Biochemist: The target is an AsnC family transcriptional regulator from an unclassified Thermoproteus, possibly just one domain of it. The site spans helices, strands and loops, and the binder is a nanobody, numbered sequentially.

Target: MELLILASHVGRDDRPLLSLAKMPQIKEVHECGGYIVAKARVESLADIRRVADVVRRCPGVLRVEILVRR

Starting nanobody: QVQLVESGGGSVQAGGSLRLSCAASGSLSNVREMGWFRQAPGKEREGVAALSLSSGSTYYANSVKGRFTVSLDNAKNTVYLQMNSLKPEDTALYYCAALAIIRYSPHHRAVKTYWGQGTQVTVSA

Here is the predicted structure of the unmutated complex.
Amino acid sequence: MELLILASHVGRDDRPLLSLAKMPQIKEVHECGGYIVAKARVESLADIRRVADVVRRCPGVLRVEILVRR
Amino acid sequence: QVQLVESGGGSVQAGGSLRLSCAASGSLSNVREMGWFRQAPGKEREGVAALSLSSGSTYYANSVKGRFTVSLDNAKNTVYLQMNSLKPEDTALYYCAALAIIRYSPHHRAVKTYWGQGTQVTVSA
């Protein structure tokens, strides 16, 4: 199951990108204009919640949206 | 694209030593950091040791400081993890990881981590 994670981001360092990129479910992480876009592959709905929770806890992340690719 | 192949895992008695190797191939010019993660059954994957390719700085999880050493052989594109004074709690599947910057411009940054398949380390009491 592939996900697209969209998170709004404030801050000046790249620690959120690096932290996210180190998760095994995250394939790659992009940052554009104060937004983080991450591609993920997960095996379950429980994994979706887990990934979203980790993203929300990253410093400077304000809002998180999860899009599931069919 | 970067490919990583770990080797050097095995079984050892507590107090013993092992040396893991991670041979990297493919395009390494954009690799910023290389290191080791581990995952024990029923636990989340955790960082063990890492080395910055730009600065040479190293990082270690508190549980392995003083016992494990990460190093890089640039000529062979190989990262090592020297594991000394092994304990049963070090038993895990060990993964090599390479963090790469795949795009860097004023308007767009992108990063990706490449993972190896893992090598098993088992430490008997």
């Amino acid at each position: 199951m592939e996900l697209l994670i969209l998170a709004s981001h404030v801050g000046r360092d790249d620690r959120p990108l690096l932290s996210l990129a180190k998760m095994p479910q995250i394939k790659e992480v992009h940052e554009c204009g104060g937004y983080i876009v991450a591609k993920a592959r997960v095996e379950s709905l429980a994994d979706i919640r887990r990934v979203a929770d980790v993203v929300r806890r990253c410093p400077g992340v304000l809002r998180v949206e999860i899009l599931v690719r069919r | 694209q970067v490919q990583l192949v770990e080797s050097g895992g095995g079984s050892v008695q507590a107090g013993g030593s092992l040396r893991l190797s991670c041979a990297a191939s493919g395009s390494l010019s954009n690799v910023r950091e290389m290191g080791w993660f581990r995952q024990a059954p029923g636990k989340e994957r955790e960082g063990v040791a890492a080395l910055s390719l730009s600065s040479g700085s190293t990082y270690y999880a508190n549980s392995v400081k003083g016992r494990f050493t990460v190093s890089l052989d640039n000529a062979k594109n190989t990262v090592y993890l020297q594991m000394n004074s092994l304990k049963p709690e070090d038993t895990a599947l060990y993964y090599c990881a390479a963090l790469a910057i795949i795009r860097y411009s004023p308007h767009h940054r992108a990063v990706k981590t490449y993972w190896g398949q893992g090598t098993q380390v088992t430490v008997s009491a």

Structural biologist: All structures and binding effects here are computed, and would need testing at the bench.

Biochemist: What does round one, Ile102Ala+His107Tyr+His108Leu+Arg109Trp in the binder's CDR3, do?

Structural biologist: Predicted binding is much weaker. In the parent sequence, His108 hydrogen-bonds to target His30 and Arg109 forms a salt bridge with target Glu31. Leucine and tryptophan cannot reproduce that pairing, but the variant has no reliable pose to confirm a cause.

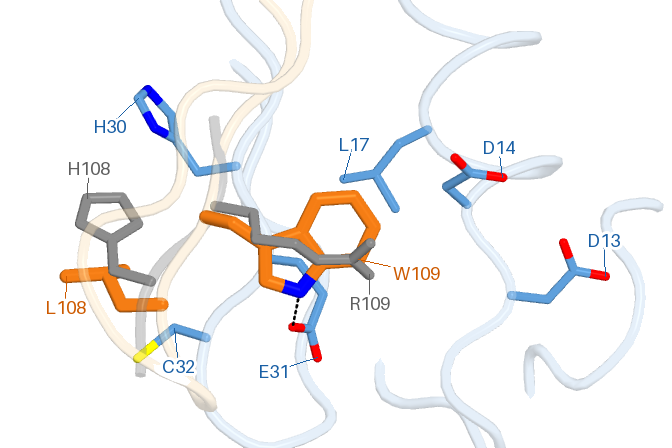
Arg109Trp and His108Leu near target Leu17, His30 and Glu31, with old side chains gray, new ones orange and target residues blue. Throughout, dashed lines are the polar contacts of just the one model drawn; the text follows the consensus of the predictions, so the two can differ.

Biochemist: And Glu33Ala, in CDR1?

Structural biologist: It is predicted to be deleterious. The new pose is uncertain, but alanine lacks the carboxylate that pairs with target Lys22, a likely cost.

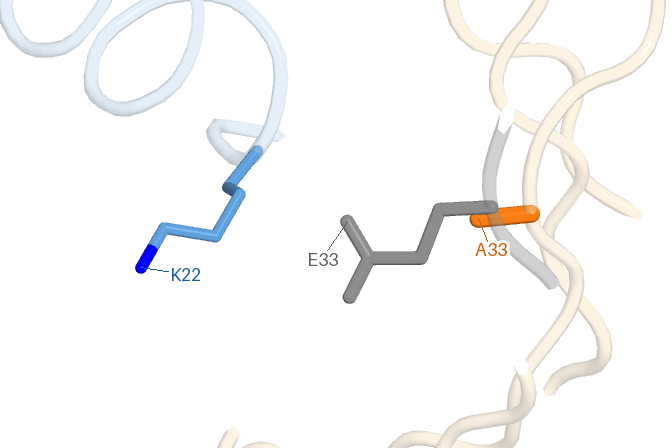
Glu33Ala beside target Lys22.

Biochemist: What about Ile102Lys+Ala110Val+Val111Tyr+Lys112Trp?

Structural biologist: Predicted binding is far weaker, with no dependable placement. Binder Val111 normally nestles against target Leu17, Ala21 and Val29, while Ala110 rests on target His30. Larger residues may crowd these spots.

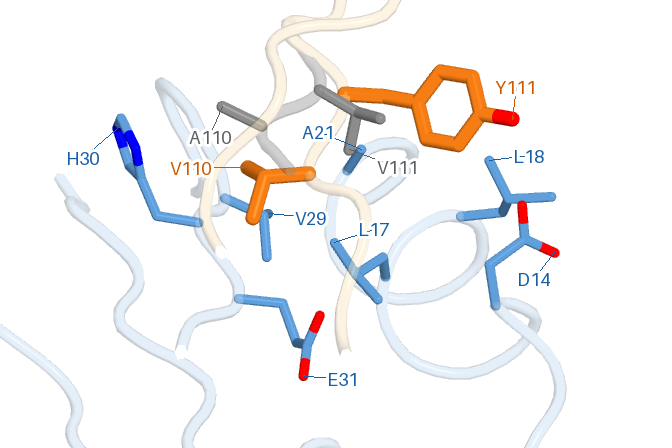
Val111Tyr and Ala110Val overlaid on the parent pose, near target Leu17, Ala21, Val29 and His30.

Biochemist: Lys112Gly?

Structural biologist: Predicted binding is weaker, and the pose unresolved. Lysine lies against target Glu28; glycine removes that side chain and may make CDR3 too flexible.

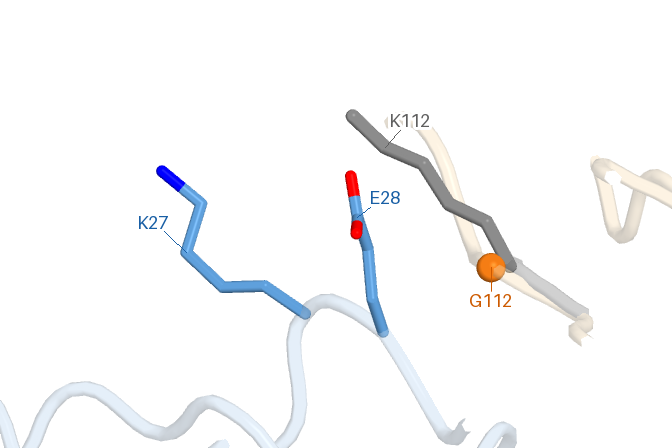
Lys112Gly near target Lys27 and Glu28.

Biochemist: How does Thr113Leu fare?

Structural biologist: This mutation is predicted to be deleterious. Threonine hydrogen-bonds to the backbone of target Ala21. Leucine is bulkier and has no hydroxyl, but without a settled pose I cannot say which matters.

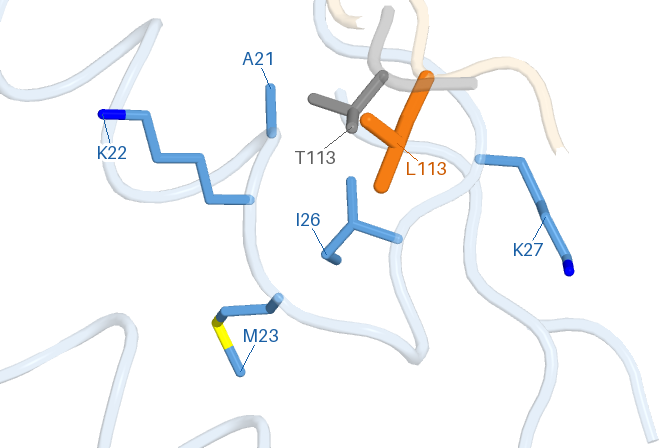
Thr113Leu near target Ala21, Lys22 and Met23.

Biochemist: Next is Glu33Tyr+Leu99Phe+Arg109Trp+Lys112Thr.

Structural biologist: Predicted binding is much weaker. No clear complex emerges, though losing the charged partners of both target Lys22 and Glu31 could explain it. The change at binder Leu99, which touches target Leu18, cannot be judged separately.

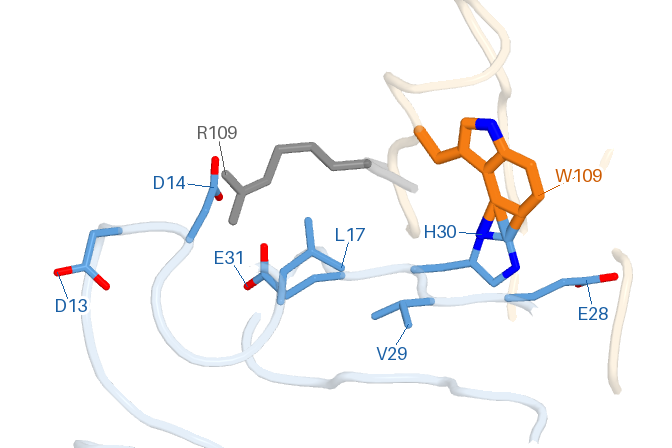
Arg109Trp near target Asp14, Leu17 and Glu31.

Biochemist: His108Pro+Val111Tyr+Thr113Leu?

Structural biologist: The set is predicted to be strongly deleterious, and its placement is unreliable. Besides repeating Thr113Leu, it gives up the histidine that bonds to target His30, and proline might distort CDR3 where it follows the target strand.

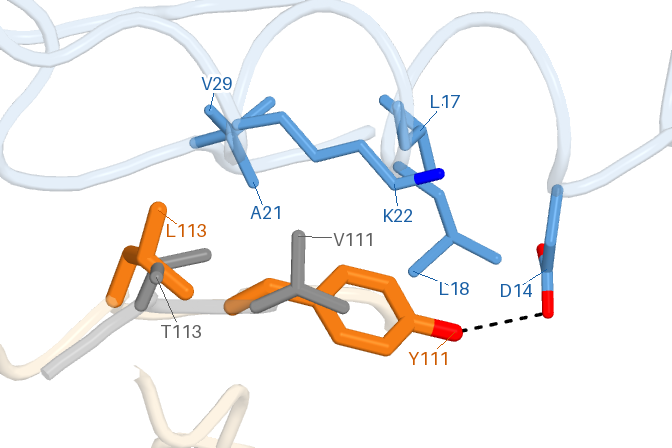
Val111Tyr and Thr113Leu near target Leu17, Ala21 and Val29.

Biochemist: And Leu99Ile+His108Asn+Arg109Met+Val111Tyr?

Structural biologist: Predicted binding is far weaker, with no trustworthy pose. Methionine cannot form a salt bridge with target Glu31, and tyrosine may again overfill valine's hydrophobic niche. Neither is isolated here.

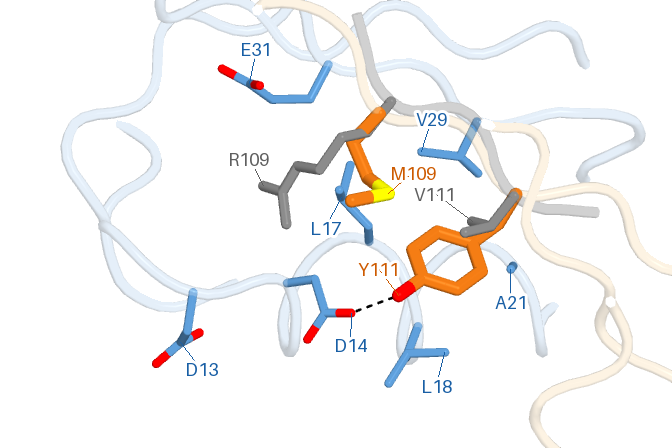
Val111Tyr and Arg109Met near target Leu17, Val29 and Glu31.

Biochemist: What happens with His108Met+Ala110Asn+Thr113Gly?

Structural biologist: It is predicted to be highly deleterious. The geometry is uncertain, but two binder residues touching target His30 change, and the hydroxyl that reaches target Ala21 disappears.

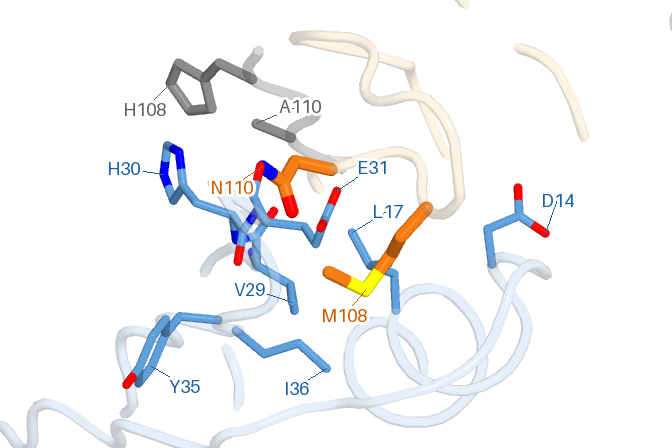
His108Met and Ala110Asn overlaid on the parent pose, near target Val29, His30 and Glu31.

Biochemist: Arg109Asn?

Structural biologist: Predicted binding is stronger, so this becomes the parent sequence. Asparagine keeps the main-chain bond to target Glu31, swaps the salt bridge for a hydrogen bond, and leaves target Leu17. Binder Arg32 and Glu33 now touch target Leu18, and Leu99 reaches target Lys22, while Thr113's hydrogen bond and the framework contacts with target Pro24 go. The gain may come from this resettling.

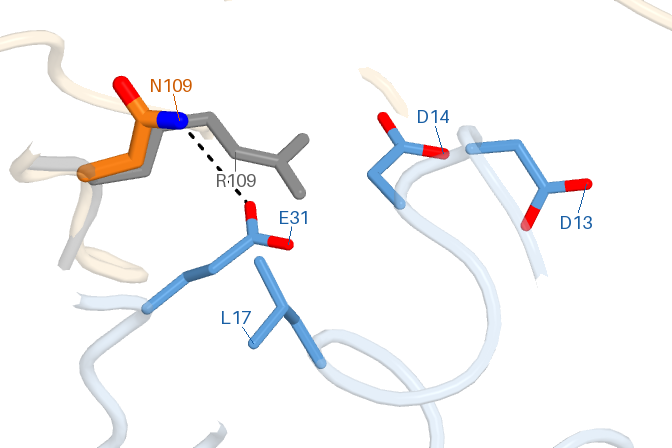
Arg109Asn near target Asp14, Leu17 and Glu31.

Biochemist: From there, Leu99Phe+Pro106Glu+Asn109Arg?

Structural biologist: The trio is predicted to be beneficial and is carried forward. Phe99 lies against target Ala21 and Lys22, where leucine touched Leu18 and Lys22. The restored Arg109 bridges to both target Asp14 and Glu31 and regains Leu17. Position 106 makes no lasting contact either way. Arginine may suit these new surroundings better, but no single mutation can take the credit.

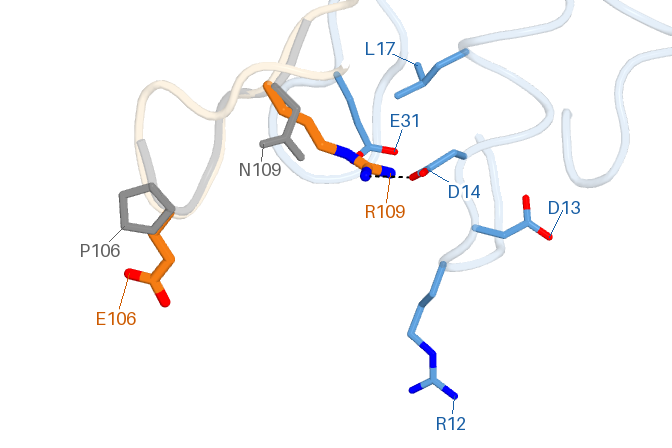
Asn109Arg and Pro106Glu, shown with target Asp14, Leu17 and Glu31.

Biochemist: Then Glu33Gln+Arg109Tyr+Thr113Asp?

Structural biologist: Predicted binding is much weaker, with no convincing pose. Neutral residues replace the partners of target Lys22, Asp14 and Glu31, which plausibly hurts. Binder Thr113 was only grazing target Ala21.

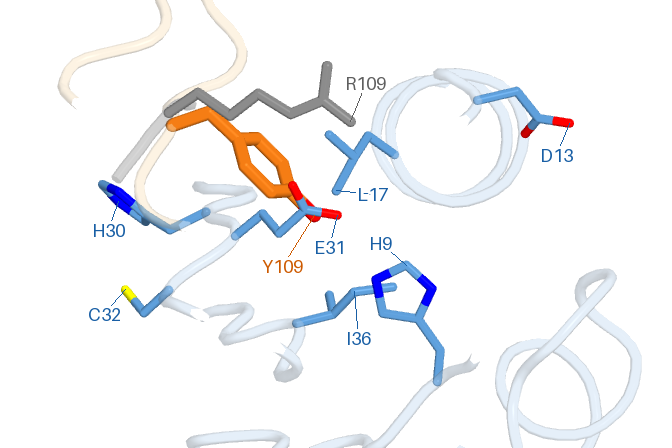
Arg109Tyr overlaid on the parent pose, near target Leu17, His30 and Glu31.

Biochemist: And Arg109Tyr alone?

Structural biologist: It is predicted to be deleterious. Tyrosine keeps the main-chain bond and the packing against target Leu17 and Glu31, but loses both salt bridges, and binder Val111 trades packing on target Val29 for Leu18. Since neutral asparagine did well earlier, the ring's shape may matter alongside charge.

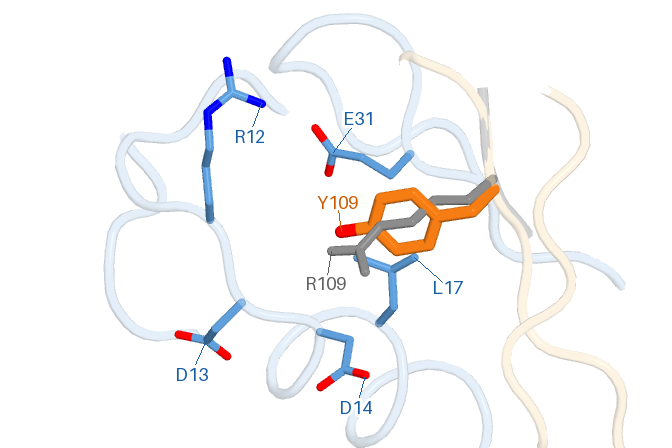
Arg109Tyr near target Asp14, Leu17 and Glu31.

Biochemist: What does Arg32Phe do in CDR1?

Structural biologist: Predicted binding is far weaker. Arginine pairs with target Asp14 and lies along Leu18, whereas phenylalanine only brushes Leu18. CDR3 also loses contacts with target Leu17, Leu18 and Gly33, despite gaining others at Ala21, Lys27 and Glu28. That suggests Arg32 helps position the whole binder.

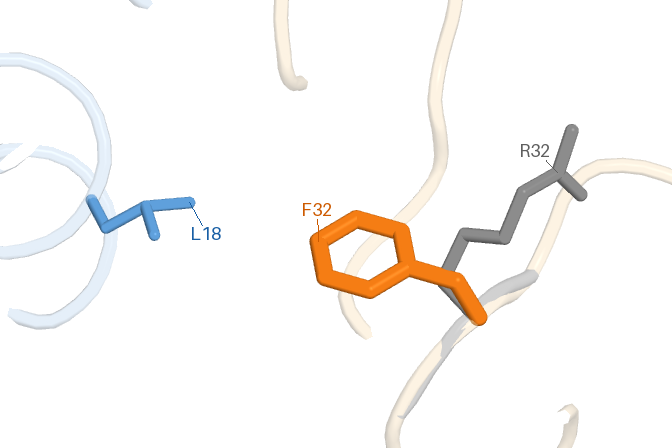
Arg32Phe beside target Leu18, with the parent binder overlaid on the new pose.

Biochemist: How about Glu33Asp+Ala50Glu+Tyr59Ile+Lys112Gln?

Structural biologist: Predicted binding is stronger, making this the parent sequence. The shorter Asp33 gives up target Leu18 but pairs with both Arg15 and Lys22. In CDR2, Glu50 adds a salt bridge to Lys22, which alanine did not steadily contact. Positions 59 and 112 have no stable target contact before or after. Better charge matching is plausible, though the four are not separated.

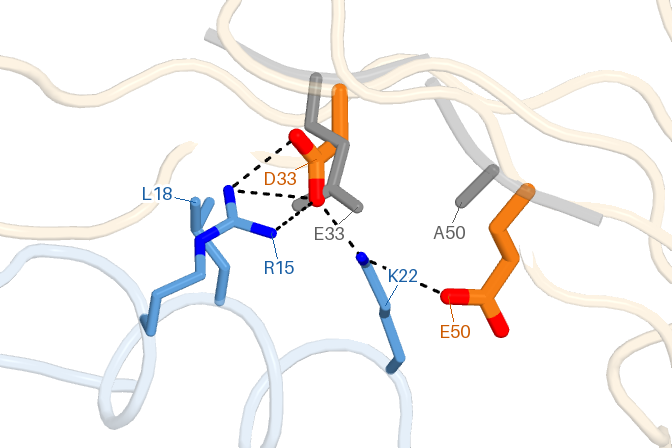
Glu33Asp and Ala50Glu near target Arg15, Leu18 and Lys22.

Biochemist: Asp33Tyr?

Structural biologist: That mutation is predicted to be deleterious. Tyrosine rests on target Leu18 but forfeits the salt bridges to Arg15 and Lys22, and some contacts elsewhere lapse. Together with the alanine result, this suggests the position needs an acid.

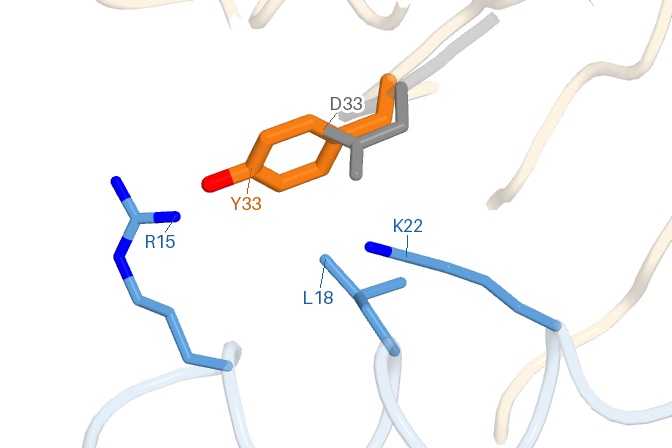
Asp33Tyr near target Arg15, Leu18 and Lys22.

Biochemist: And Glu50Ser?

Structural biologist: It is predicted to be neutral, and the parent sequence stays. Serine still touches target Lys22, with a hydrogen bond replacing the salt bridge, while binder Glu44 loses its bond to target Gln25. With Asp33 already pairing with that lysine, a second charge seems dispensable.

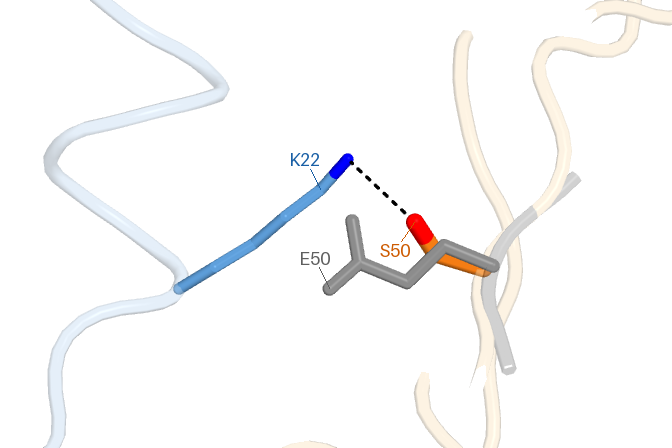
Glu50Ser beside target Lys22.

Biochemist: Which design comes out best overall?

Structural biologist: The one carrying Glu33Asp+Ala50Glu+Tyr59Ile+Leu99Phe+Pro106Glu+Lys112Gln relative to the start. Its predicted binding is much stronger, and its interface is modelled with confidence.

Final nanobody: QVQLVESGGGSVQAGGSLRLSCAASGSLSNVRDMGWFRQAPGKEREGVAELSLSSGSTIYANSVKGRFTVSLDNAKNTVYLQMNSLKPEDTALYYCAAFAIIRYSEHHRAVQTYWGQGTQVTVSA

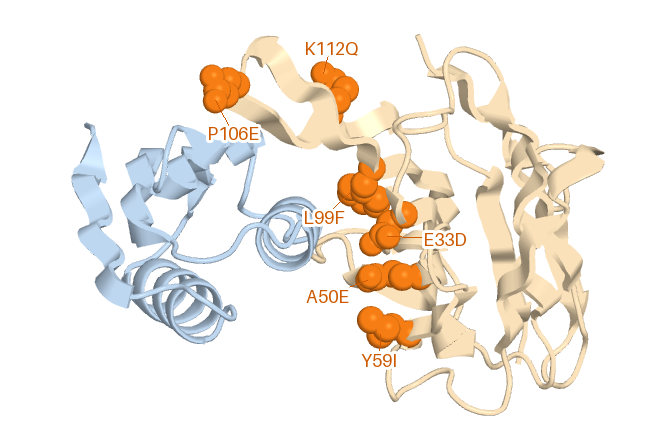
The final complex, with the target pale blue, the binder pale orange and side chains differing from the start as orange spheres.

Biochemist: So what does this target want from a binder?

Structural biologist: The predictions favor matched charges in CDR1: arginine at 32 for target Asp14, and an acid at 33 for target Lys22, with aspartate also reaching Arg15. Glutamate or serine serves at 50, and binder Phe37 and Phe99 pack against that same lysine.

In the best model, CDR3 makes main-chain bonds to target Val29, Glu31 and Gly33. Binder His108 and Ala110 meet target His30, while Ile101 and Val111 cover the hydrophobic patch around Leu17. Position 109 favors a polar partner for target Glu31, either arginine or, in one background, asparagine.

The predictions argue against aromatic rings at 32, 33 and 109 and, in the starting background, glycine at 112 or leucine at 113. Replacing His108 or enlarging Ala110 or Val111 also looks risky, though that evidence comes only from combined mutations.